Student: The target is an SMI1/KNR4 family (SUKH-1) protein from Micromonospora: MLDPATVFDESGPFEDRLTDETLRAVEAQLGHRLPAAYVDLARRHNGGAFARAAHPAPRRTSWAKDHVGVYALAAIGRTAEFSLCGPLGSAFWVAEWRYPDIGVYLVDCPSAGHDMIALDYRSPGEPPVVHVDQERDYQITVLAPDFETFVAGLVEQSDYDLDD

The starting minibinder has 65 residues: RDFLRRFAPEHFTVWSALRQVDTEEMSDDDFIALYRSLAEENPKLFTVDPSDEEVVEYIHHLLPR

A model of the two together, with the target as the first chain:
């Protein structure tokens, strides 16, 4: 079970703790069932900026040769600016930034919208976590097989500063 | 990029403001004024202290291509 105190920095959640009512509304609007680990985390700390700002990548992206930057996790909600169904939610990236409609965009990268991280619902089963690289023609790179593994794999940006 | 990373804490607030205006009718001076107004209202969030040229460059990254 993911611990909010290790996952998020001290800036706080983006929305109030997730309720069952809000979860049902968000899943109905998205058309997908969200990963249990994301839901469980949001019941205790709903969205927020990550404590560790990088994730390994298995190939070069517009960000770096061997990792991507990460900034924040969307709230599971409808009201916060960065919530799945809010003003800057998953549908915004697809409609306004022409990101491919492959599932749910839930992690903001610190590129001002030039790369994003999504849950990939194109195949049945648990959706993998993928990086989508707007600067490389929306190249899709798998970062982790599921949400819990993705969050557990976050590392400090300083692990890469000397090599990049 | 390192430049854009500096702005990450504030970019949701700036995006939301840009969605509420007709950006095609705005000059660079209009973008600078909008940015400075948001920073004045949200001093804990807007910590970068950019030049006018940096504000313009930043805002153009936030507009869809």
């Amino acid at each position: 079970m993911l611990d909010p105190a290790t996952v998020f920095d001290e800036s706080g959640p983006f929305e109030d703790r997730l309720t069952d009512e809000t979860l049902r509304a968000v899943e109905a609007q998205l058309g997908h069932r969200l990963p249990a680990a994301y839901v469980d985390l949001a019941r205790r700390h709903n969205g927020g900026a990550f404590a560790r700002a990088a994730h390994p990548a298995p190939r070069r992206t517009s960000w770096a040769k061997d990792h991507v930057g990460v900034y924040a996790l969307a709230a599971i909600g409808r009201t916060a600016e960065f919530s799945l169904c809010g003003p800057l939610g998953s549908a915004f990236w697809v409609a306004e930034w022409r990101y491919p409609d492959i599932g749910v965009y839930l992690v903001d990268c610190p590129s001002a919208g030039h790369d994003m991280i999504a849950l990939d619902y194109r195949s049945p089963g648990e959706p993998p976590v993928v990086h989508v690289d707007q600067e490389r023609d929306y190249q899709i790179t798998v970062l982790a097989p599921d949400f819990e593994t993705f969050v557990a794999g976050l590392v400090e940006q300083s692990d890469y500063d000397l090599d990049d | 990029r390192d430049f854009l990373r500096r702005f990450a804490p504030e970019h949701f607030t700036v995006w939301s403001a840009l969605r509420q205006v007709d950006t095609e009718e705005m000059s660079d001076d209009d973008f600078i004024a909008l940015y400075r107004s948001l920073a004045e209202e949200n001093p804990k969030l807007f910590t970068v202290d950019p030049s006018d040229e940096e504000v313009v460059e930043y805002i153009h990254h936030l507009l869809p291509r």

Where do they meet?

Tutor: The binder's first helix lies across the target's aromatic W63, Y71, F82, W93 and W97 and acidic E81 and D108. Its third helix and tail reach the target loop carrying A112 and H114. Every structure and binding outcome here is computed, not measured.

Student: In helix 1, R5 touches target W63, P110 and Q157, W15 lies against target L88, W93 and W97, and S16 hydrogen-bonds to target E81. Would R5->Y, W15->R and S16->D make a stronger or weaker candidate?

Tutor: Weaker, it is predicted, with no reliable placement. Aspartate may repel target E81, but the substitutions cannot be judged separately.

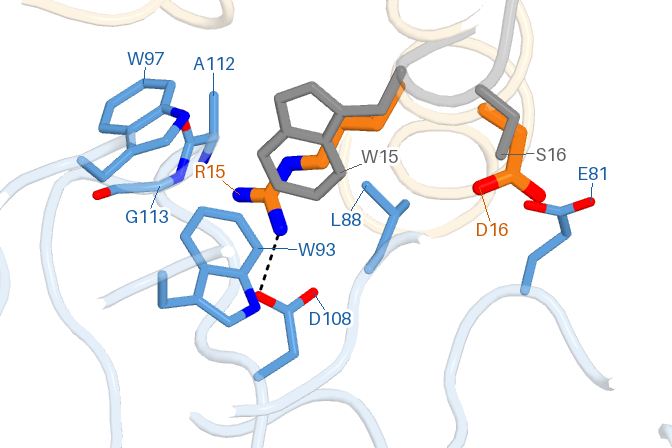
W15->R and S16->D near target E81, W93 and W97, with old side chains gray, new ones orange and target residues blue. Here and below, any dashes link polar atoms that lie close in one sampled model; the text goes by what most predictions agree on, which may be fewer bonds.

Student: Suppose someone swaps in R5->A and P9->L, where P9 grazes target Y71. Is that an upgrade?

Tutor: No, a predicted downgrade, and the pose is uncertain. Both candidates so far remove R5, so its contacts may matter.

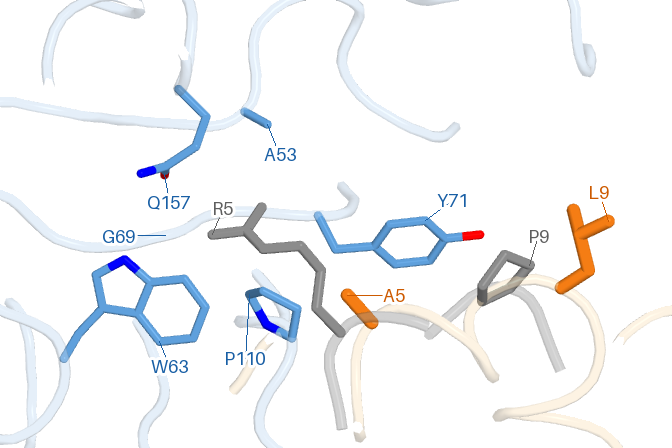
R5->A and P9->L near target W63, Y71 and Q157.

Student: H11 hydrogen-bonds to target D108, and W15 covers target W93 and W97. Tag H11->Q with W15->R: better, worse or tie?

Tutor: Better by far in the prediction, making this the baseline. Q11 keeps the bond, while R15 lies along target L88, W93 and W97 and hydrogen-bonds to target A112's backbone. Arginine plausibly suits an aromatic patch with a polar edge, though Q11 may share the credit.

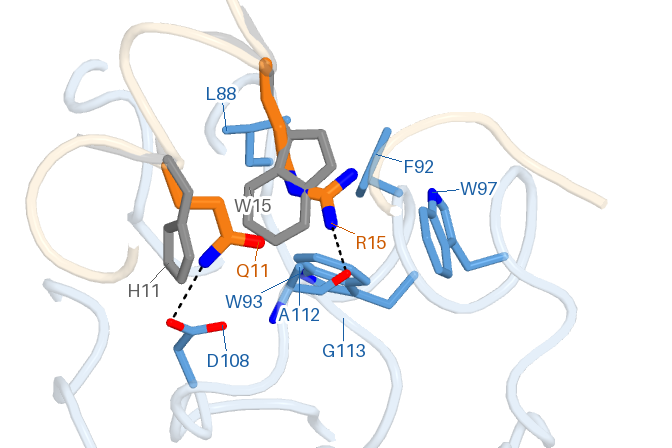
H11->Q and W15->R near target W93, W97, D108 and A112.

Student: F12 contacts target F82, L88 and D108, R19 brushes target F92, and H61 in helix 3 bonds to target H114. Stronger or weaker with F12->L, R19->L and H61->N?

Tutor: Much weaker, as modelled. L19 meets target P87 and L88, and N61's backbone bonds to target H114, but L12 retains only target F82. Leucine may underfill that pocket.

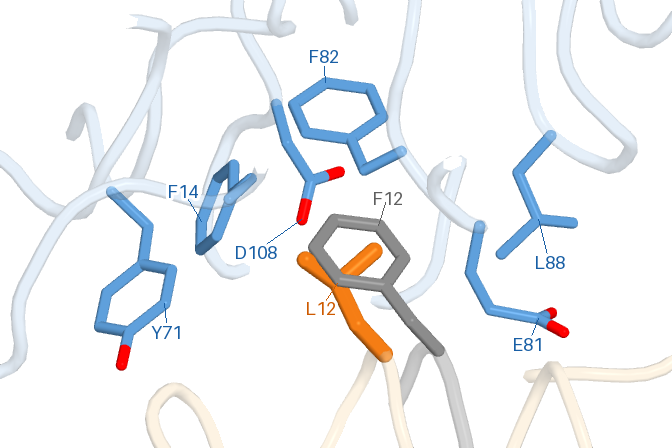
F12->L near target F82, L88 and D108.

Student: A8 and P9 rest on target Y71, and R15 on the target tryptophans. Would A8->I, P9->T and R15->I be an upgrade?

Tutor: No, a large predicted downgrade, without a dependable pose. Isoleucine cannot make R15's side-chain hydrogen bond and may crowd position 8.

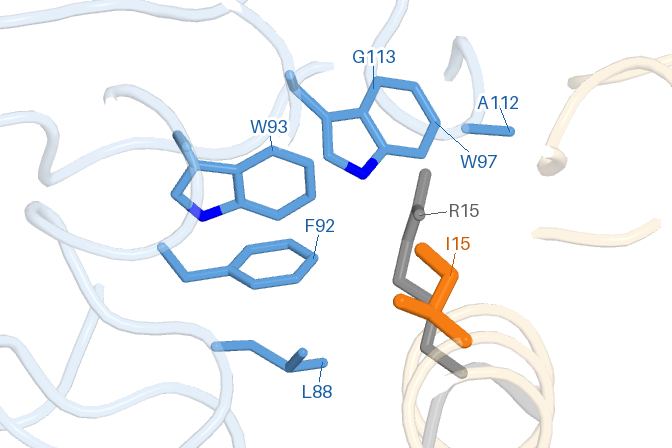
R15->I near target W93, W97 and A112.

Student: R1 touches target W63, L62 sits on target A112, and L63 skims target W97. How would you tag R1->Q, L62->F and L63->S?

Tutor: Far worse, by prediction. Q1 and F62 keep those partners and S63 stays peripheral, but H61 and R65 lose their bonds to target H114. Perhaps the bulkier F62 shifts the helix end.

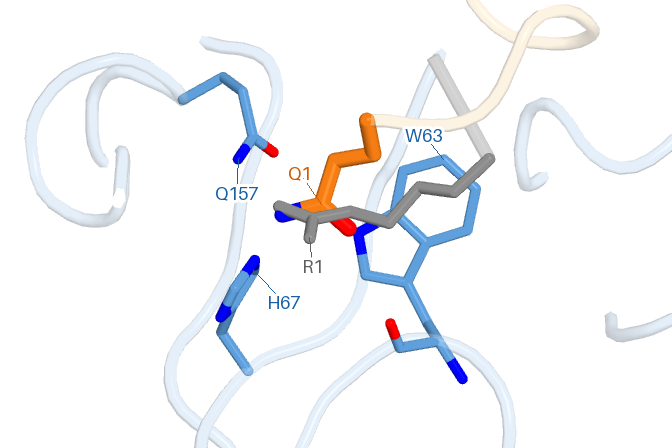
R1->Q near target W63, with the old binder laid onto the new pose.

Student: P9 contacts target Y71, while the terminal R65 bonds to target H114 and pairs with target E135. Is P9->M with R65->N stronger or weaker?

Tutor: Weaker, the prediction suggests. M9 only grazes target Y71, and N65 hardly reaches target Q134. The lost packing and salt bridge may both contribute.

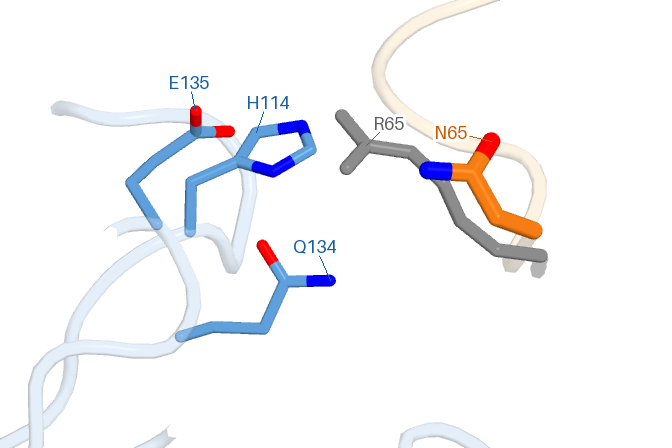
R65->N near target H114, Q134 and E135.

Student: S16 hydrogen-bonds to target E81, and H61 to target H114. Suppose S16->F and H61->L go in. An upgrade?

Tutor: Yes, a predicted upgrade, and the new baseline. F16 lies against target E81 and P87, and L61 lightly touches target W97, A112 and H114. R65 loses its bonds, but R5 gains one to target A53's backbone. Gains along helix 1 may outweigh the tail's losses.

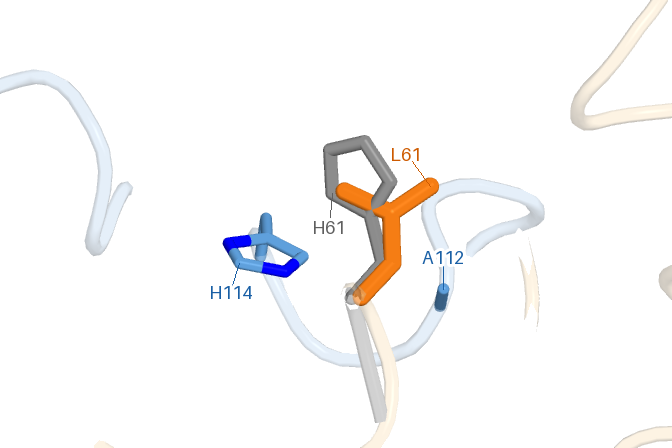
H61->L near target A112 and H114.

Student: L61 has only those light contacts, and P64 in the tail skims target E96 and W97. Better, worse or tie for L61->H with P64->G?

Tutor: Much worse, as computed, with no trustworthy placement. Earlier baselines accommodate H61, so I suspect glycine loosens the tail, though that is not isolated.

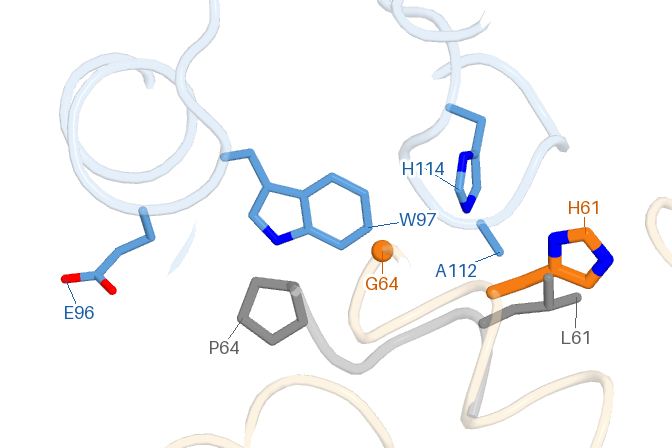
L61->H and P64->G near target E96, W97 and H114.

Student: R1 bonds to target W63's backbone, F16 touches target E81 and P87, and R65 now lacks a steady partner. Stronger or weaker with R1->H, F16->S and R65->P?

Tutor: Stronger in the prediction, so this becomes the baseline. H1 rests on target W63, S16 regains its bond to target E81, and P65 meets target W97. A rigid proline against that ring may serve better than a loose arginine.

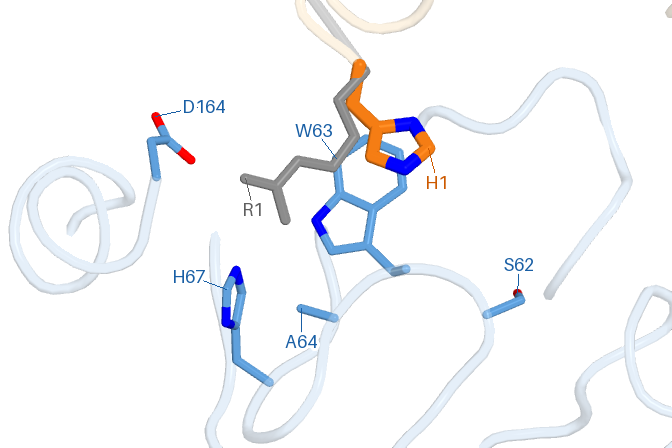
R1->H near target S62, W63 and H67.

Student: H1 leans on target W63, and R19 on target F92. Is H1->L with R19->I an upgrade?

Tutor: No, a steep predicted downgrade. Both keep their partners and I19 adds target P87, but R5 and A8 lose target P110, and P9 loses target Y71. Helix 1 may be seated less well.

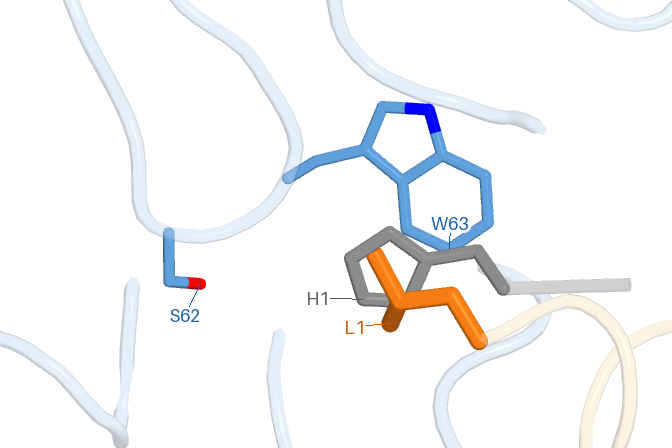
H1->L near target S62 and W63.

Student: L4 contacts target W63 and S111, and F12 sits among target F82, L88 and D108. Your tag for L4->K with F12->L?

Tutor: Worse, as modelled. K4 gains a salt bridge to target E135 but leaves target W63, and L12 loses target L88. The charge pair apparently cannot repay the lost packing.

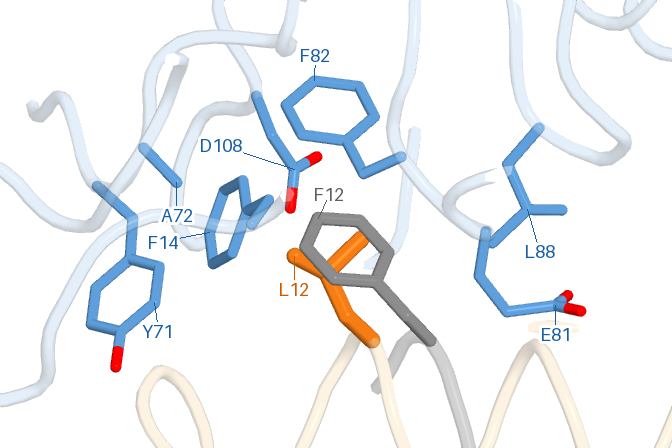
F12->L near target Y71, F82 and L88.

Student: L4 and R5 share target W63, and R5 also bonds to target A53 and Q157. Would L4->F with R5->N be stronger or weaker?

Tutor: Far weaker, it is predicted. F4 meets target S111 and A112, while N5 only brushes target W63 and P110. Asparagine is probably too short to replace arginine's bonds.

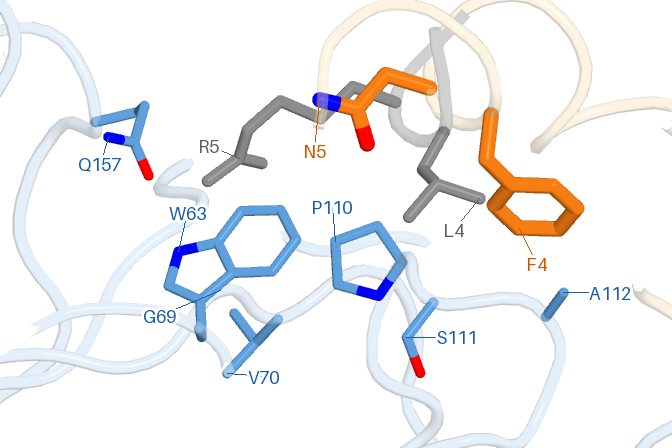
L4->F and R5->N near target W63, P110 and Q157.

Student: L62 covers target A112, and P65 target W97. Suppose L62->E and P65->K replace them. An upgrade?

Tutor: No, a large computed downgrade. E62 stays against target A112, likely a poor place for a charge. K65 gives up the tryptophan and scarcely reaches target R98.

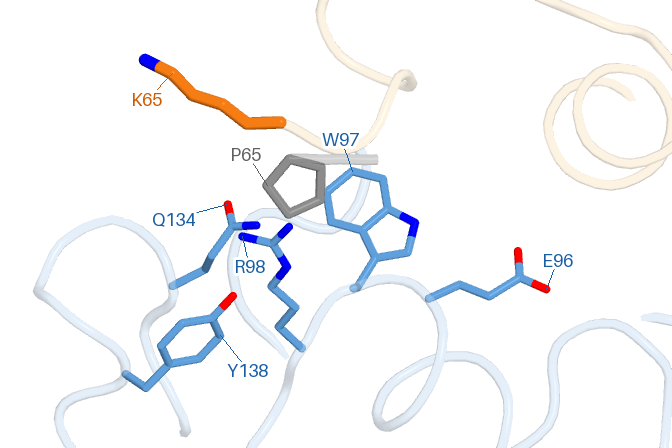
P65->K near target W97 and R98.

Student: A17 has no steady target contact, L61 now lies against target H114, and P65 against target W97. Tag A17->V, L61->Y and P65->R.

Tutor: Far worse, by prediction. Y61 keeps target H114, but neither V17 nor R65 finds a lasting partner. Losing the proline's contact is again a plausible cause.

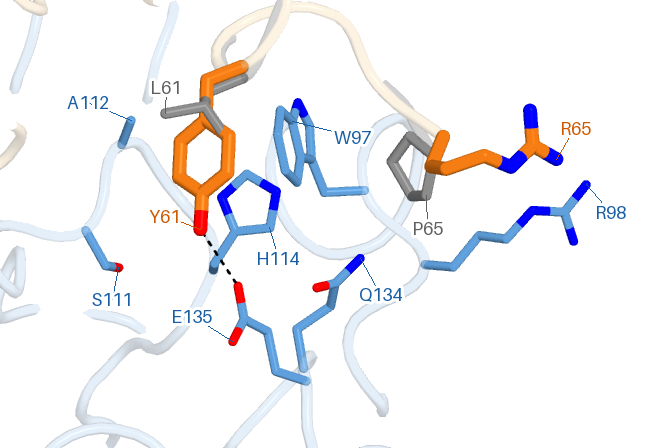
L61->Y and P65->R near target W97, H114 and E135.

Student: L61 and L62 rest on target H114 and A112. Stronger or weaker with L61->S and L62->I?

Tutor: Much weaker, as modelled. S61's backbone bonds to target H114 and I62 keeps target A112, yet R15 loses target W97. The leucines' shape may help support the neighbouring interface.

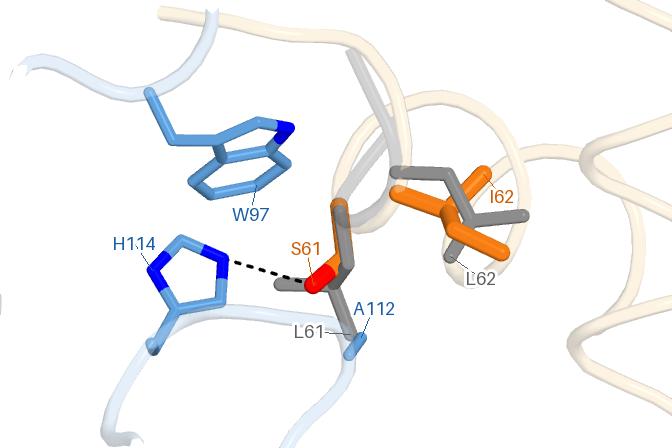
L61->S and L62->I near target W97, A112 and H114.

Student: Q11 hydrogen-bonds to target D108, and P64 grazes target E96 and W97. Would Q11->K with P64->K be an upgrade?

Tutor: No, a major predicted downgrade. K11 forms a salt bridge with target D108 and bonds to the backbone of target C109 and S111, while K64's backbone bonds to target H114. L4 loses target S111, but the contacts do not really explain the drop.

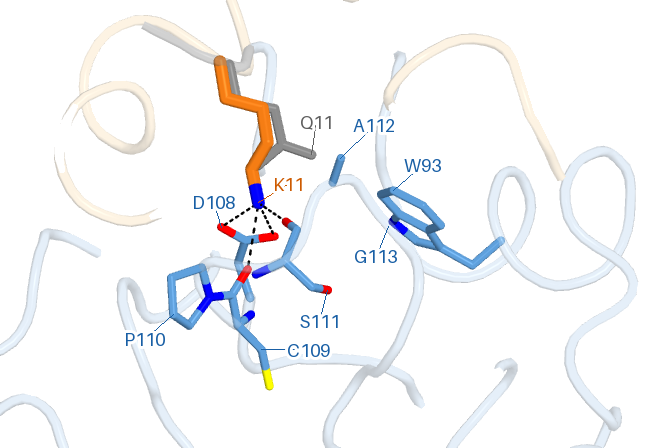
Q11->K near target D108, C109 and S111.

Student: L4 touches target W63 and S111, F12 target F82 and L88, and R15 target W93 and W97. Which tag fits L4->E, F12->Y and R15->K?

Tutor: Worse, by a wide computed margin. Y12 adds a bond to target D108, but E4 and R5 lose target W63, and K15 trades target W97 for F92. Those tryptophan contacts may matter more than an extra bond.

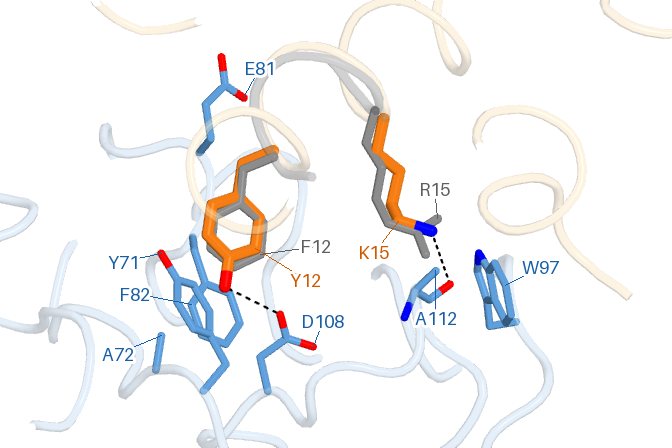
F12->Y and R15->K near target F82, W97 and D108.

Student: R15 bonds to target A112's backbone, and L62 rests on the same residue. Is R15->E with L62->Y a stronger or weaker candidate?

Tutor: Far weaker in the prediction, with no settled pose. Glutamate cannot donate arginine's hydrogen bond, and tyrosine may crowd the target loop.

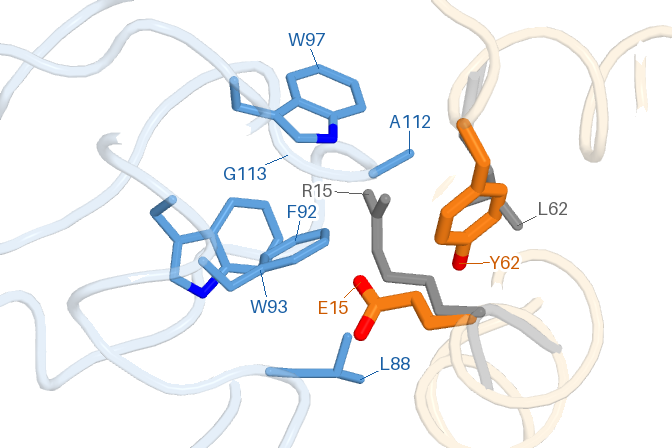
R15->E and L62->Y near target W93, W97 and A112, with the variant laid onto the earlier design's pose.

Student: Which design comes out best overall?

Tutor: The baseline carrying R1->H, H11->Q, W15->R, H61->L and R65->P, with S16 restored: HDFLRRFAPEQFTVRSALRQVDTEEMSDDDFIALYRSLAEENPKLFTVDPSDEEVVEYIHLLLPP

It is predicted to bind far better than the start, with a confidently modelled interface.

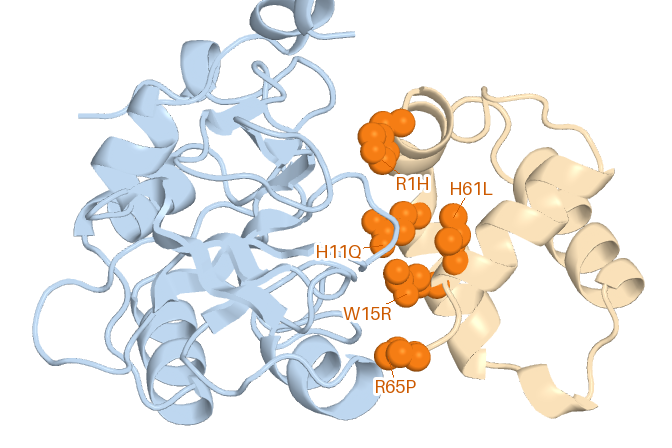
The final complex, target pale blue and binder pale orange, with side chains that differ from the start as orange spheres.

Student: So what does this target want from a binder?

Tutor: The substitutions come in groups, so individual preferences are inferences. The predictions favor helix 1 carrying most of the interface, with long arginines that both pack and hydrogen-bond: R5 at target W63, A53 and Q157, and R15 at target W93, W97 and A112. They favor F12 against target F82 and L88, L4 beside target W63, and compact A8 and P9 over target Y71. Neutral Q11 and S16 suit target D108 and E81, although position 16 also tolerates phenylalanine. H1 and R19 cover target W63 and F92 at the edges.

At the binder's other end, the predictions favor leucines at 61 and 62 against target H114 and A112, followed by prolines at 64 and 65 near target W97. They disfavor shortening R5 or R15, shrinking F12, placing charge at 4 or 62, putting aromatic bulk at 62, and trading existing packing for extra salt bridges.